Scientist: The target is 3-deoxy-D-manno-octulosonate 8-phosphate phosphatase KdsC, from Gammaproteobacteria: MSKVDTLYGPIDATLFERFKGIKLLVCDVDGVFSDGTILLGNQGEELKAFNTKDGYGIKALAKVGVKVAVITGRQSSIVEQRMTALNVDHIMQNREDKHIAINELITQFGYKASTIASVGDDMPDLGMFSASEIGIAVADAHPYVKQQATFCTTLAGGRGAVREICDIILQAKGKLEDIHGASV

The starting minibinder is: MDKKEEVLKKMEKLAKEGKINDYEDFAKLYDILAELDPEGALKFAKEYANPDLFYGQAYRVREVLRKWAEDDEGYEKRMKIYNKIIKEYLQ

Modelled complex:
């Protein structure tokens, strides 16, 4: 079985080719863009930690015409602010049934399931996989979600998993060097 | 007994024991069933799975149908069956 070297290790050549056709990346937030930790203060404060490497990757995808969506079951102004600042194309919050949510994107904007990669860490994210070309689990995802996924990242949620996926998509499209500069 | 009937018997036993969400034994048997009978695998999932598990199991069947498409020009026919069962589950 042939392999393709990526920045994060070798992957199956057939799977690598599937990344080339991706036009929409759909991500969970908690446990994917973050490590799932939520900091709560006694005065009602809520904090989330996001990784700047993921932000770079998301902006790099925009340069090659790949759209980004987030679908989360929670409602958070912090998520709205972060994703707006990254120019994320679709921000869907308070969506507990992720299968319904991703199908709304497909219908409303004319996306095709054959061009969607979705990224999750827990059981509700399986609803996105069923409407996606590639279902992706982060390295520290729930064991069942990892077993169901076609691809598992080497980096954990909030630790660069989203950046890893962005880099693989860019590499599969032949754009990694153009976007990240001349060095390889 | 053929391999499909053997797998179904084992899966039904595990389901009756409350082990349908066992990501080792049951999940491996489900992948085998999906390879042997994708339609039957979806029907089993519809009968026994909760919604999240059903979507994961449906995704596994679609991966099998994609694999078959690379080896079998009948992919479109198989996808019609897949879409029908998914639609029936959502009703």
């Amino acid at each position: 079985m042939s392999k393709v070297d990526t920045l994060y290790g070798p992957i199956d050549a057939t799977l690598f080719e599937r990344f080339k056709g991706i036009k929409l990346l759909v991500c969970d937030v908690d446990g994917v863009f973050s490590d799932g930790t939520i900091l709560l203060g006694n005065q009602g404060e809520e904090l989330k930690a996001f990784n700047t490497k993921d932000g770079y990757g998301i902006k790099a995808l925009a340069k090659v015409g790949v759209k980004v969506a987030v679908i989360t079951g929670r409602q958070s102004s912090i998520v709205e602010q972060r994703m707006t600042a990254l120019n994320v194309d679709h921000i869907m919050q308070n969506r507990e049934d992720k299968h319904i949510a991703i199908n709304e994107l497909i219908t409303q904007f004319g996306y095709k399931a054959s061009t969607i990669a979705s990224v999750g860490d827990d059981m509700p994210d399986l609803g996105m996989f069923s409407a996606s070309e590639i279902g992706i689990a982060v390295a520290d995802a729930h064991p069942y979600v990892k077993q169901q996924a076609t691809f598992c990242t080497t980096l954990a949620g909030g630790r660069g998993a989203v950046r890893e996926i962005c880099d693989i998509i860019l590499q599969a499209k032949g754009k990694l060097e153009d976007i990240h500069g001349a060095s390889v | 007994m053929d391999k499909k009937e053997e797998v179904l018997k084992k899966m039904e036993k595990l389901a009756k024991e409350g082990k349908i969400n066992d990501y080792e034994d049951f999940a491996k048997l489900y992948d085998i069933l999906a390879e042997l009978d994708p339609e039957g695998a979806l029907k089993f999932a519809k009968e026994y799975a909760n919604p999240d598990l059903f979507y994961g199991q449906a995704y596994r069947v679609r991966e099998v149908l994609r694999k078959w498409a690379e080896d079998d020009e009948g992919y479109e026919k198989r996808m019609k069956i897949y879409n029908k069962i998914i639609k029936e589950y959502l009703q």

All structures and effects on binding here are computed rather than measured.

In the first step, is binding preserved, improved or reduced with tryptophan in place of the binder's Tyr23?

Colleague: Preserved, the prediction says. Tyrosine, in helix 2, rests against the target's Pro143 and Tyr144. Tryptophan keeps Tyr144 and trades Pro143 for His142, apparently an even exchange, so the starting design remains the current lead.

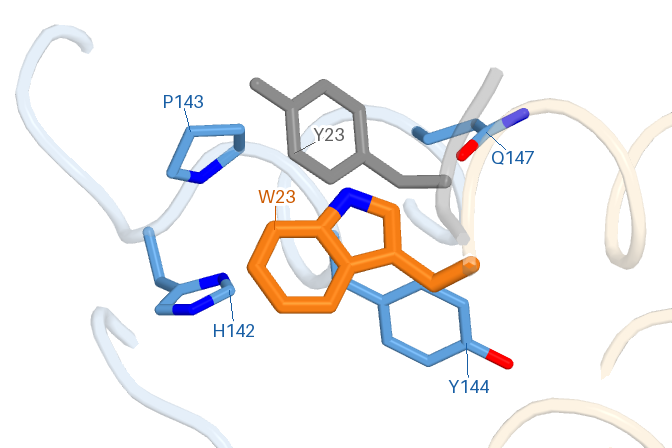
Tryptophan in place of Tyr23 near the target's His142, Pro143 and Tyr144, with the old side chain gray, the new one orange and target residues blue. These views use one predicted model apiece and draw its polar contacts as dashes; the text follows the consensus of the predictions, so the two can differ.

Scientist: With phenylalanine in place of Arg66, in helix 4, does the binder hold the target more or less avidly?

Colleague: Far less avidly, the modelling suggests, so Arg66 stays. It lies against the target's Arg18, despite their like charges, and forms a salt bridge with the target's Glu133. Phenylalanine cannot make that bridge, which may be why no reliable complex emerges.

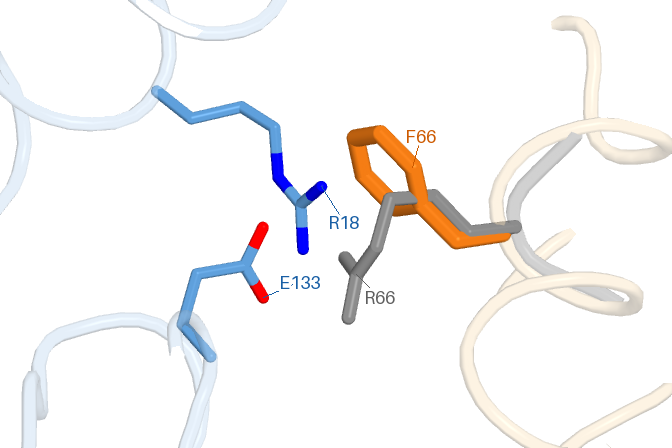
Phenylalanine in place of Arg66, with the target's Arg18 and Glu133.

Scientist: Does glutamate in place of Lys87, in helix 5, give better affinity than the current lead has?

Colleague: No, about equal predicted affinity. Neither side chain makes lasting contact with the target, which probably explains why reversing the charge matters so little. Lys87 is kept.

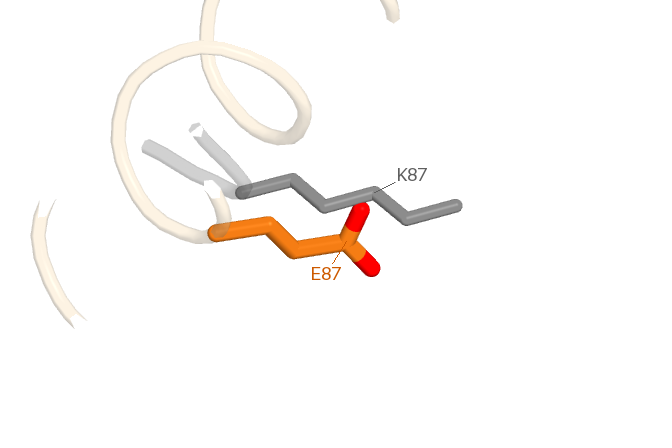
Glutamate in place of Lys87, with no target residue close enough to draw.

Scientist: How does binding fare with phenylalanine in place of Tyr23?

Colleague: It is predicted to be preserved. The ring still meets the target's Tyr144, though it loses Pro143. The hydroxyl seems dispensable, since all three aromatic residues do about equally well in this design. The current lead is unchanged.

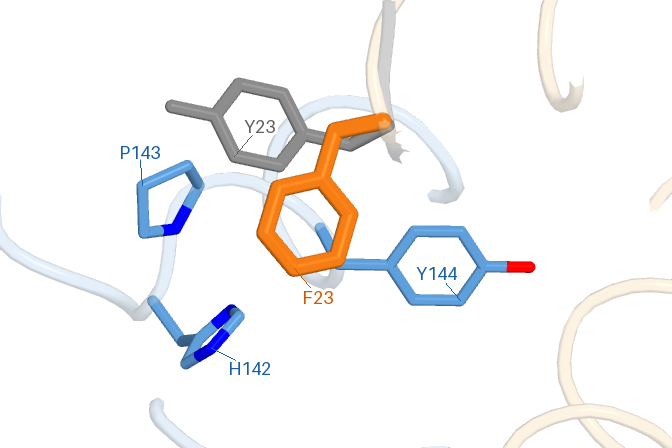
Phenylalanine in place of Tyr23, beside the target's His142, Pro143 and Tyr144.

Scientist: Is binding tighter or looser with leucine in place of Asp52, in helix 4?

Colleague: Much looser, by the prediction, and the replacement is dropped. Aspartate sits against the target's Met123. Leucine might seem a natural partner for methionine, yet the binder no longer finds a dependable position. The contacts don't explain why.

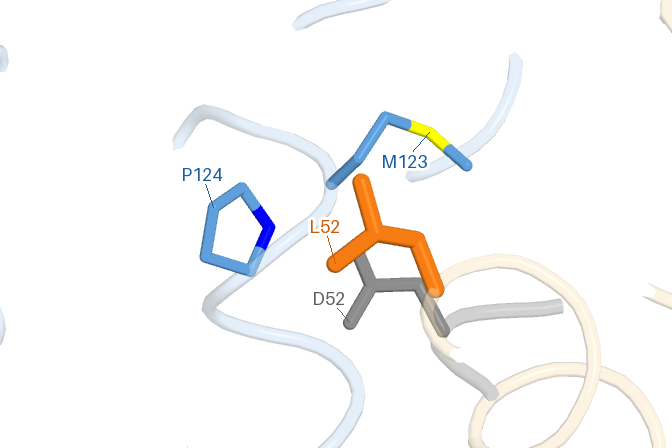
Leucine in place of Asp52, with the target's Met123 and Pro124.

Scientist: Does glutamine in place of Tyr55, also in helix 4, improve affinity?

Colleague: No, the expected affinity is far poorer. Tyrosine spreads across the target's His99, Leu126, Gly127 and Ser130, and with glutamine there is no credible bound arrangement. Glycine leaves room for a flat ring to lie close, and a flexible, polar side chain probably cannot cover that surface. Tyr55 stays.

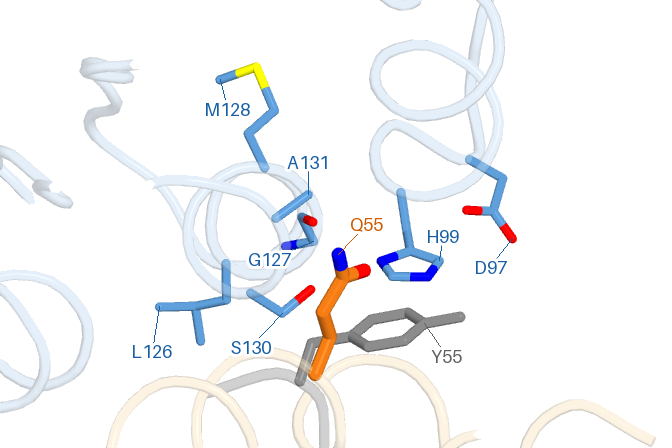
Glutamine in place of Tyr55, overlaid on the earlier design's pose, near the target's His99, Leu126, Gly127 and Ser130.

Scientist: The next step combines leucine in place of Asn21, methionine in place of Tyr55 and serine in place of Tyr59. What happens to binding?

Colleague: It is sharply reduced in the prediction, with no trustworthy complex, and none is kept. Asn21 is in a loop with no stable target contact. Tyr59, in helix 4, lies against the target's Phe129, Ser130 and Gly135, and hydrogen-bonds to Thr150 and the Gly135 backbone. Removing both rings plausibly costs too much packing, but the blame cannot be divided.

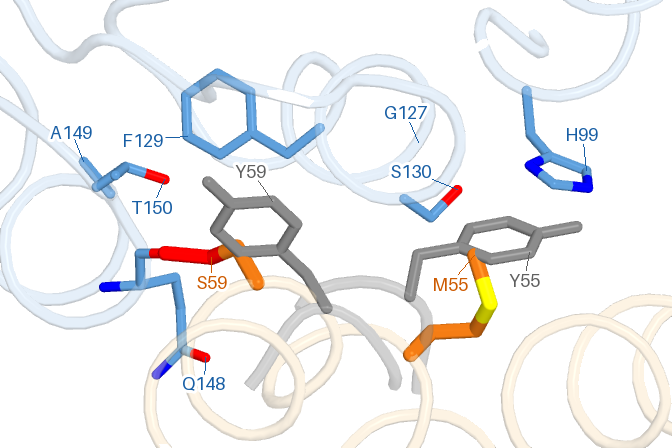
Serine in place of Tyr59 and methionine in place of Tyr55, with target residues including His99, Phe129, Ser130 and Thr150.

Scientist: Take phenylalanine in place of Tyr59, lysine in place of Arg66 and threonine in place of Leu90. More or less avid?

Colleague: Less avid, as modelled, so the current lead stands. Phenylalanine keeps the packing and adds the target's Gln148, but lacks the hydroxyl for tyrosine's hydrogen bonds. Lysine retains the bridge to the target's Glu133 and stays near Arg18's like charge without packing against it. Threonine, in helix 5, only grazes the target's His99, where leucine made proper contact. The binder's Arg60 also loses its hold on Gln148, and its Tyr23 leaves Pro143. Any of these losses could contribute.

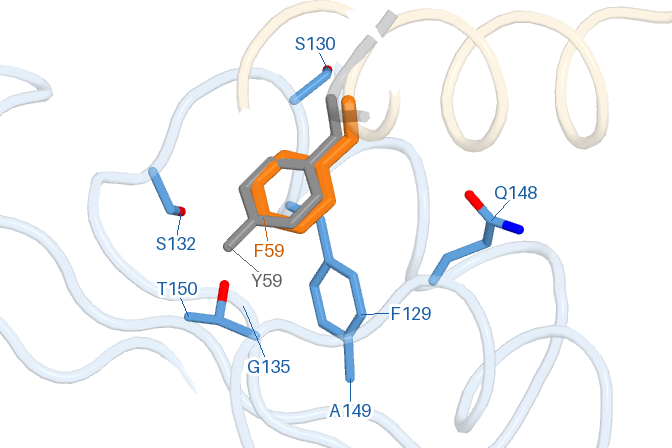
Phenylalanine in place of Tyr59, with target residues including Phe129, Gly135, Gln148 and Thr150.

Scientist: Does methionine in place of Tyr30, in helix 2, beat the current lead on affinity?

Colleague: Yes, predicted affinity is better, and this becomes the current lead. Neither residue touches the target consistently, so the effect looks indirect, perhaps a resettling of the helices. The binder's Ala27 now meets the target's Tyr144, its Leu53 reaches Met123, and its Tyr59 reaches Ala149. In exchange, its Tyr23 loses Pro143 and its Glu63 loses a hydrogen bond to Thr150.

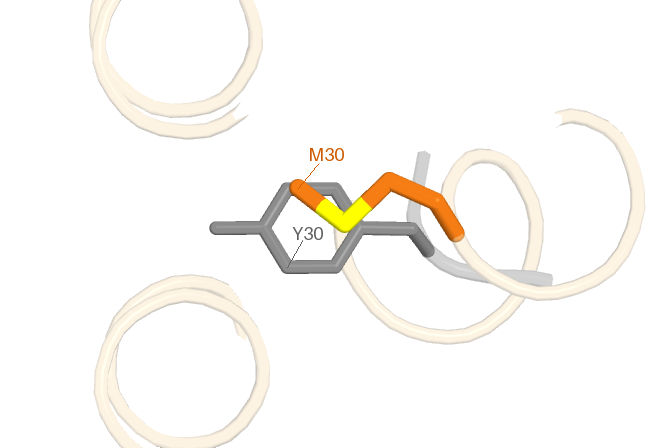
Methionine in place of Tyr30, with no target residue near enough to show.

Scientist: With Met30 carried forward, is binding preserved, improved or reduced by leucine in place of Lys28?

Colleague: Greatly reduced, according to the prediction. Lysine, in helix 2, has no regular target partner, and leucine merely brushes the target's Gln147. So small a change in contacts doesn't account for the drop. Lys28 stays.

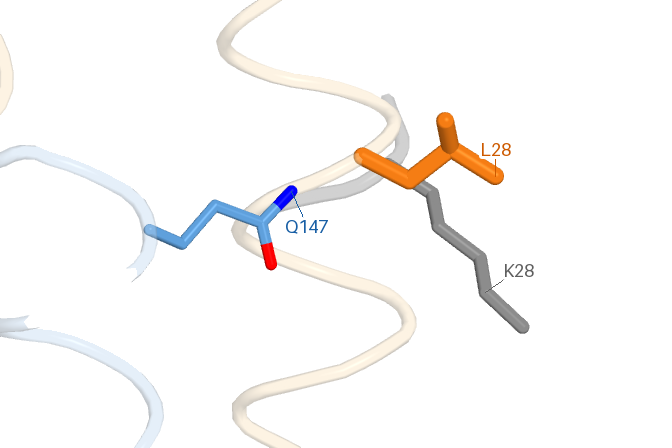
Leucine in place of Lys28, near the target's Gln147.

Scientist: Now helix 4 takes lysine in place of Gln57, phenylalanine in place of Arg62 and leucine in place of Arg66. Stronger or weaker binding?

Colleague: Far weaker in the model, which yields no convincing complex, so all three are discarded. Gln57 only skims the target's Tyr144 and Gln148. Arg62, although near the target's positive Arg18, hydrogen-bonds to the backbone of Ser132 and Glu133, while Arg66 supplies the salt bridge. Hydrophobic side chains can make neither interaction, a likely cost, though no replacement is isolated.

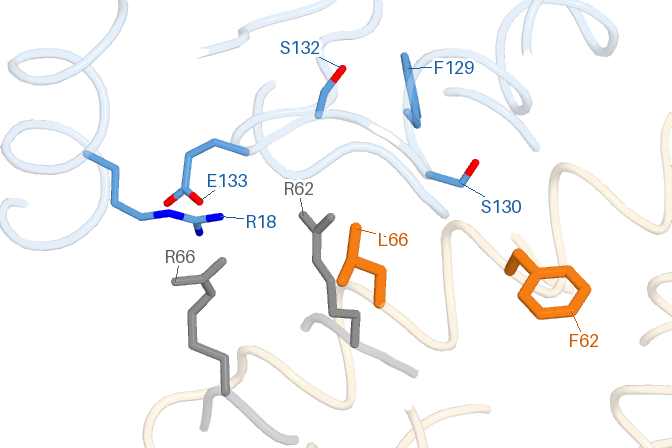
Leucine in place of Arg66 and phenylalanine in place of Arg62, overlaid on the earlier design's pose, near the target's Arg18, Ser132 and Glu133.

Scientist: Is affinity better with asparagine in place of Asp31, alanine in place of Tyr59 and phenylalanine in place of Arg66?

Colleague: Yes, the computed affinity is far better, and all three enter the current lead. In helix 2, Asp31 hydrogen-bonds to the target's Gln147, whereas asparagine bonds to Gln148. Alanine gives up tyrosine's hydrogen bonds and touches only the target's Phe129. Phenylalanine loses the salt bridge but lies against the target's Arg18 without charge repulsion, and aromatic rings often pair well with arginine.

Elsewhere, the binder's Gly56 backbone gains a hydrogen bond to Gln148, its Arg62 settles against Ser132, and its Glu63 regains Thr150. Perhaps the small alanine lets helix 4 sit closer. Phe66 alone fared very badly in the starting design, so its value seems to depend on its surroundings, and the credit belongs to the combination.

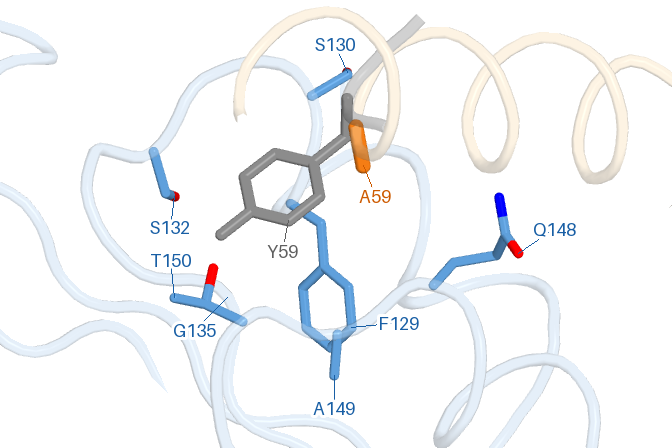
Alanine in place of Tyr59, with target residues including Phe129, Ser132, Gln148 and Thr150.

Scientist: From there, what follows glutamine in place of Asn31, glycine in place of Arg62 and leucine in place of Phe66?

Colleague: A large predicted loss of binding, with no settled position on the target, so the current lead holds. Glutamine's extra length may spoil the hydrogen bond to the target's Gln148. Glycine has no side chain to reach Ser132 and tends to weaken helices, and leucine offers Arg18 no aromatic face. Which matters most is unresolved.

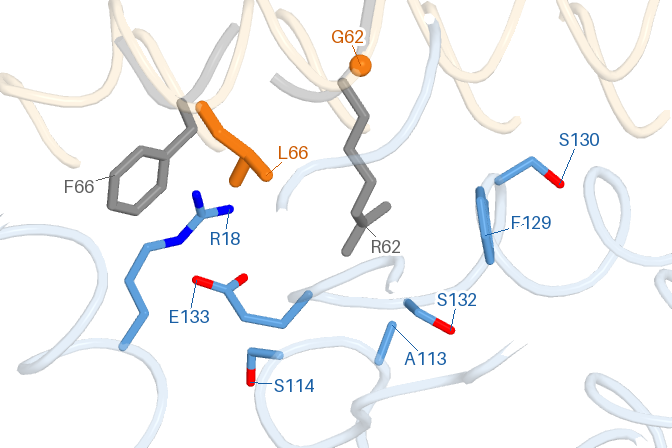
Glycine in place of Arg62 and leucine in place of Phe66, overlaid on the earlier design's pose, near the target's Arg18, Ser132 and Glu133.

Scientist: With tryptophan in place of Tyr23 in the current lead, is the binder more or less avid?

Colleague: More avid, the prediction indicates, and Trp23 is carried forward. Tyrosine here contacts the target's Met123, His142 and Tyr144. Tryptophan gives up Met123 but spans His142, Pro143 and Tyr144, although the binder's Leu53 loses Met123 and its Tyr55 loses Ser130. This replacement was neutral in the first step, so the intervening changes may have positioned the larger ring to cover the whole stretch.

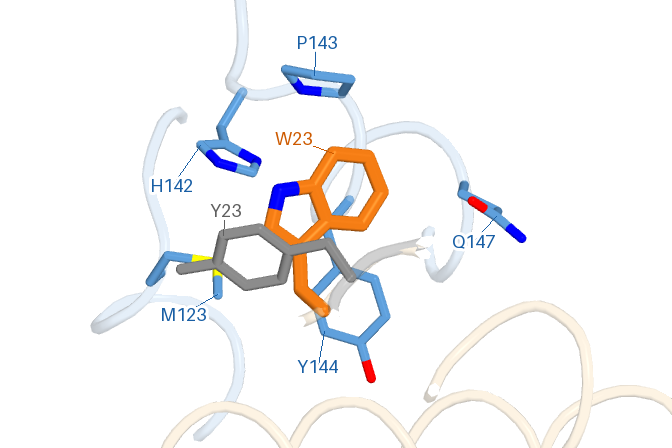
Tryptophan in place of Tyr23, with the target's Met123, His142, Pro143 and Tyr144.

Scientist: Does lysine in place of Arg60, in helix 4, raise affinity?

Colleague: No, predicted affinity is poorer, and Arg60 stays. Arginine hydrogen-bonds to the backbone of the target's Gln147, while lysine makes only glancing contact with Gln147 and Gln148. The charge is the same, so arginine's reach and hydrogen-bonding geometry are probably what count.

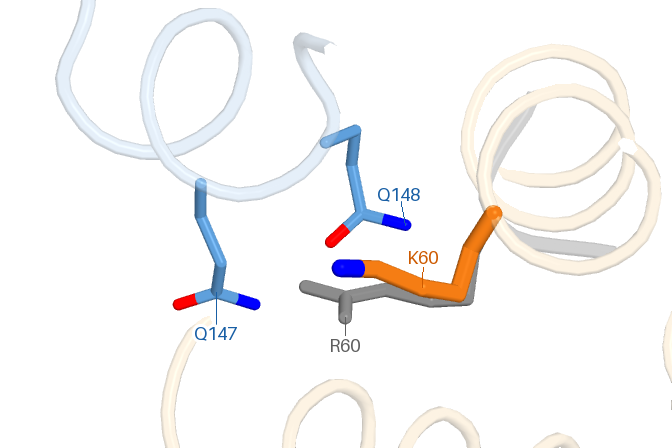
Lysine in place of Arg60, beside the target's Gln147 and Gln148.

Scientist: How does binding respond to serine in place of Asp52, histidine in place of Tyr55 and tryptophan in place of Arg62?

Colleague: It is expected to fall steeply. No reliable complex forms, and none is adopted. The original residues engage the target's Met123, the His99, Leu126 and Gly127 patch, and Ser132, respectively. Histidine's smaller, more polar ring may cover that patch poorly, and tryptophan may be unable to copy arginine's backbone bond, but their effects cannot be separated.

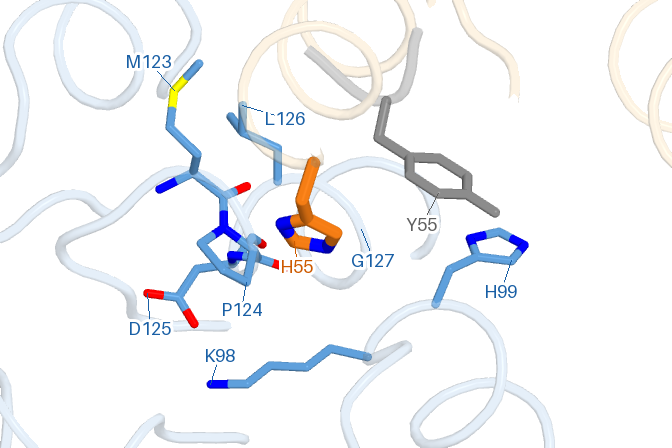
Histidine in place of Tyr55, overlaid on the earlier design's pose, near the target's His99, Leu126 and Gly127.

Scientist: Which design comes out best overall?

Colleague: The one carrying Trp23, Met30, Asn31, Ala59 and Phe66. It is predicted to bind far better than the starting design, with a confidently modelled interface. Its sequence is: MDKKEEVLKKMEKLAKEGKINDWEDFAKLMNILAELDPEGALKFAKEYANPDLFYGQAARVREVLFKWAEDDEGYEKRMKIYNKIIKEYLQ

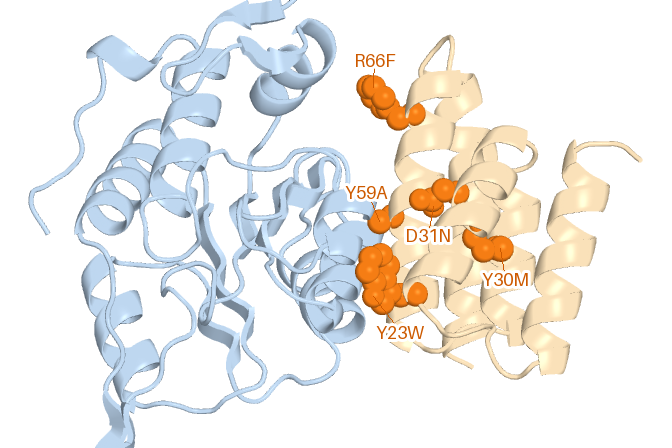
The whole final complex, with the target pale blue, the binder pale orange and side chains that differ from the start as orange spheres.

Scientist: So what does this target want from a binder?

Colleague: The predictions favor aromatic cover on two target patches: the binder's Trp23 over His142, Pro143 and Tyr144, and its Tyr55 over His99, Leu126 and Gly127. The binder's Ala27 and Leu53 add packing on Tyr144, its Ile86 on His99, and its Asp52 on Met123.

They also favor well-placed polar groups. The binder's Asn31 and Gly56 backbone bond to the target's Gln148. Its Arg60, Arg62 and Tyr82 reach the target backbone at Gln147, Ser132 and Ser130, respectively, and its Glu63 pairs with Arg18 and Thr150. A small residue at binder position 59 and an aromatic one at 66 are favored as a set with Asn31, while Met30 seems to help indirectly.

The predictions argue against leucine at binder positions 28 or 52, lysine at 60, glutamine at 55, and phenylalanine at 66 introduced alone. Every variant lacking Tyr55 or Arg62 fares far worse, though Arg62 is only ever replaced alongside other residues.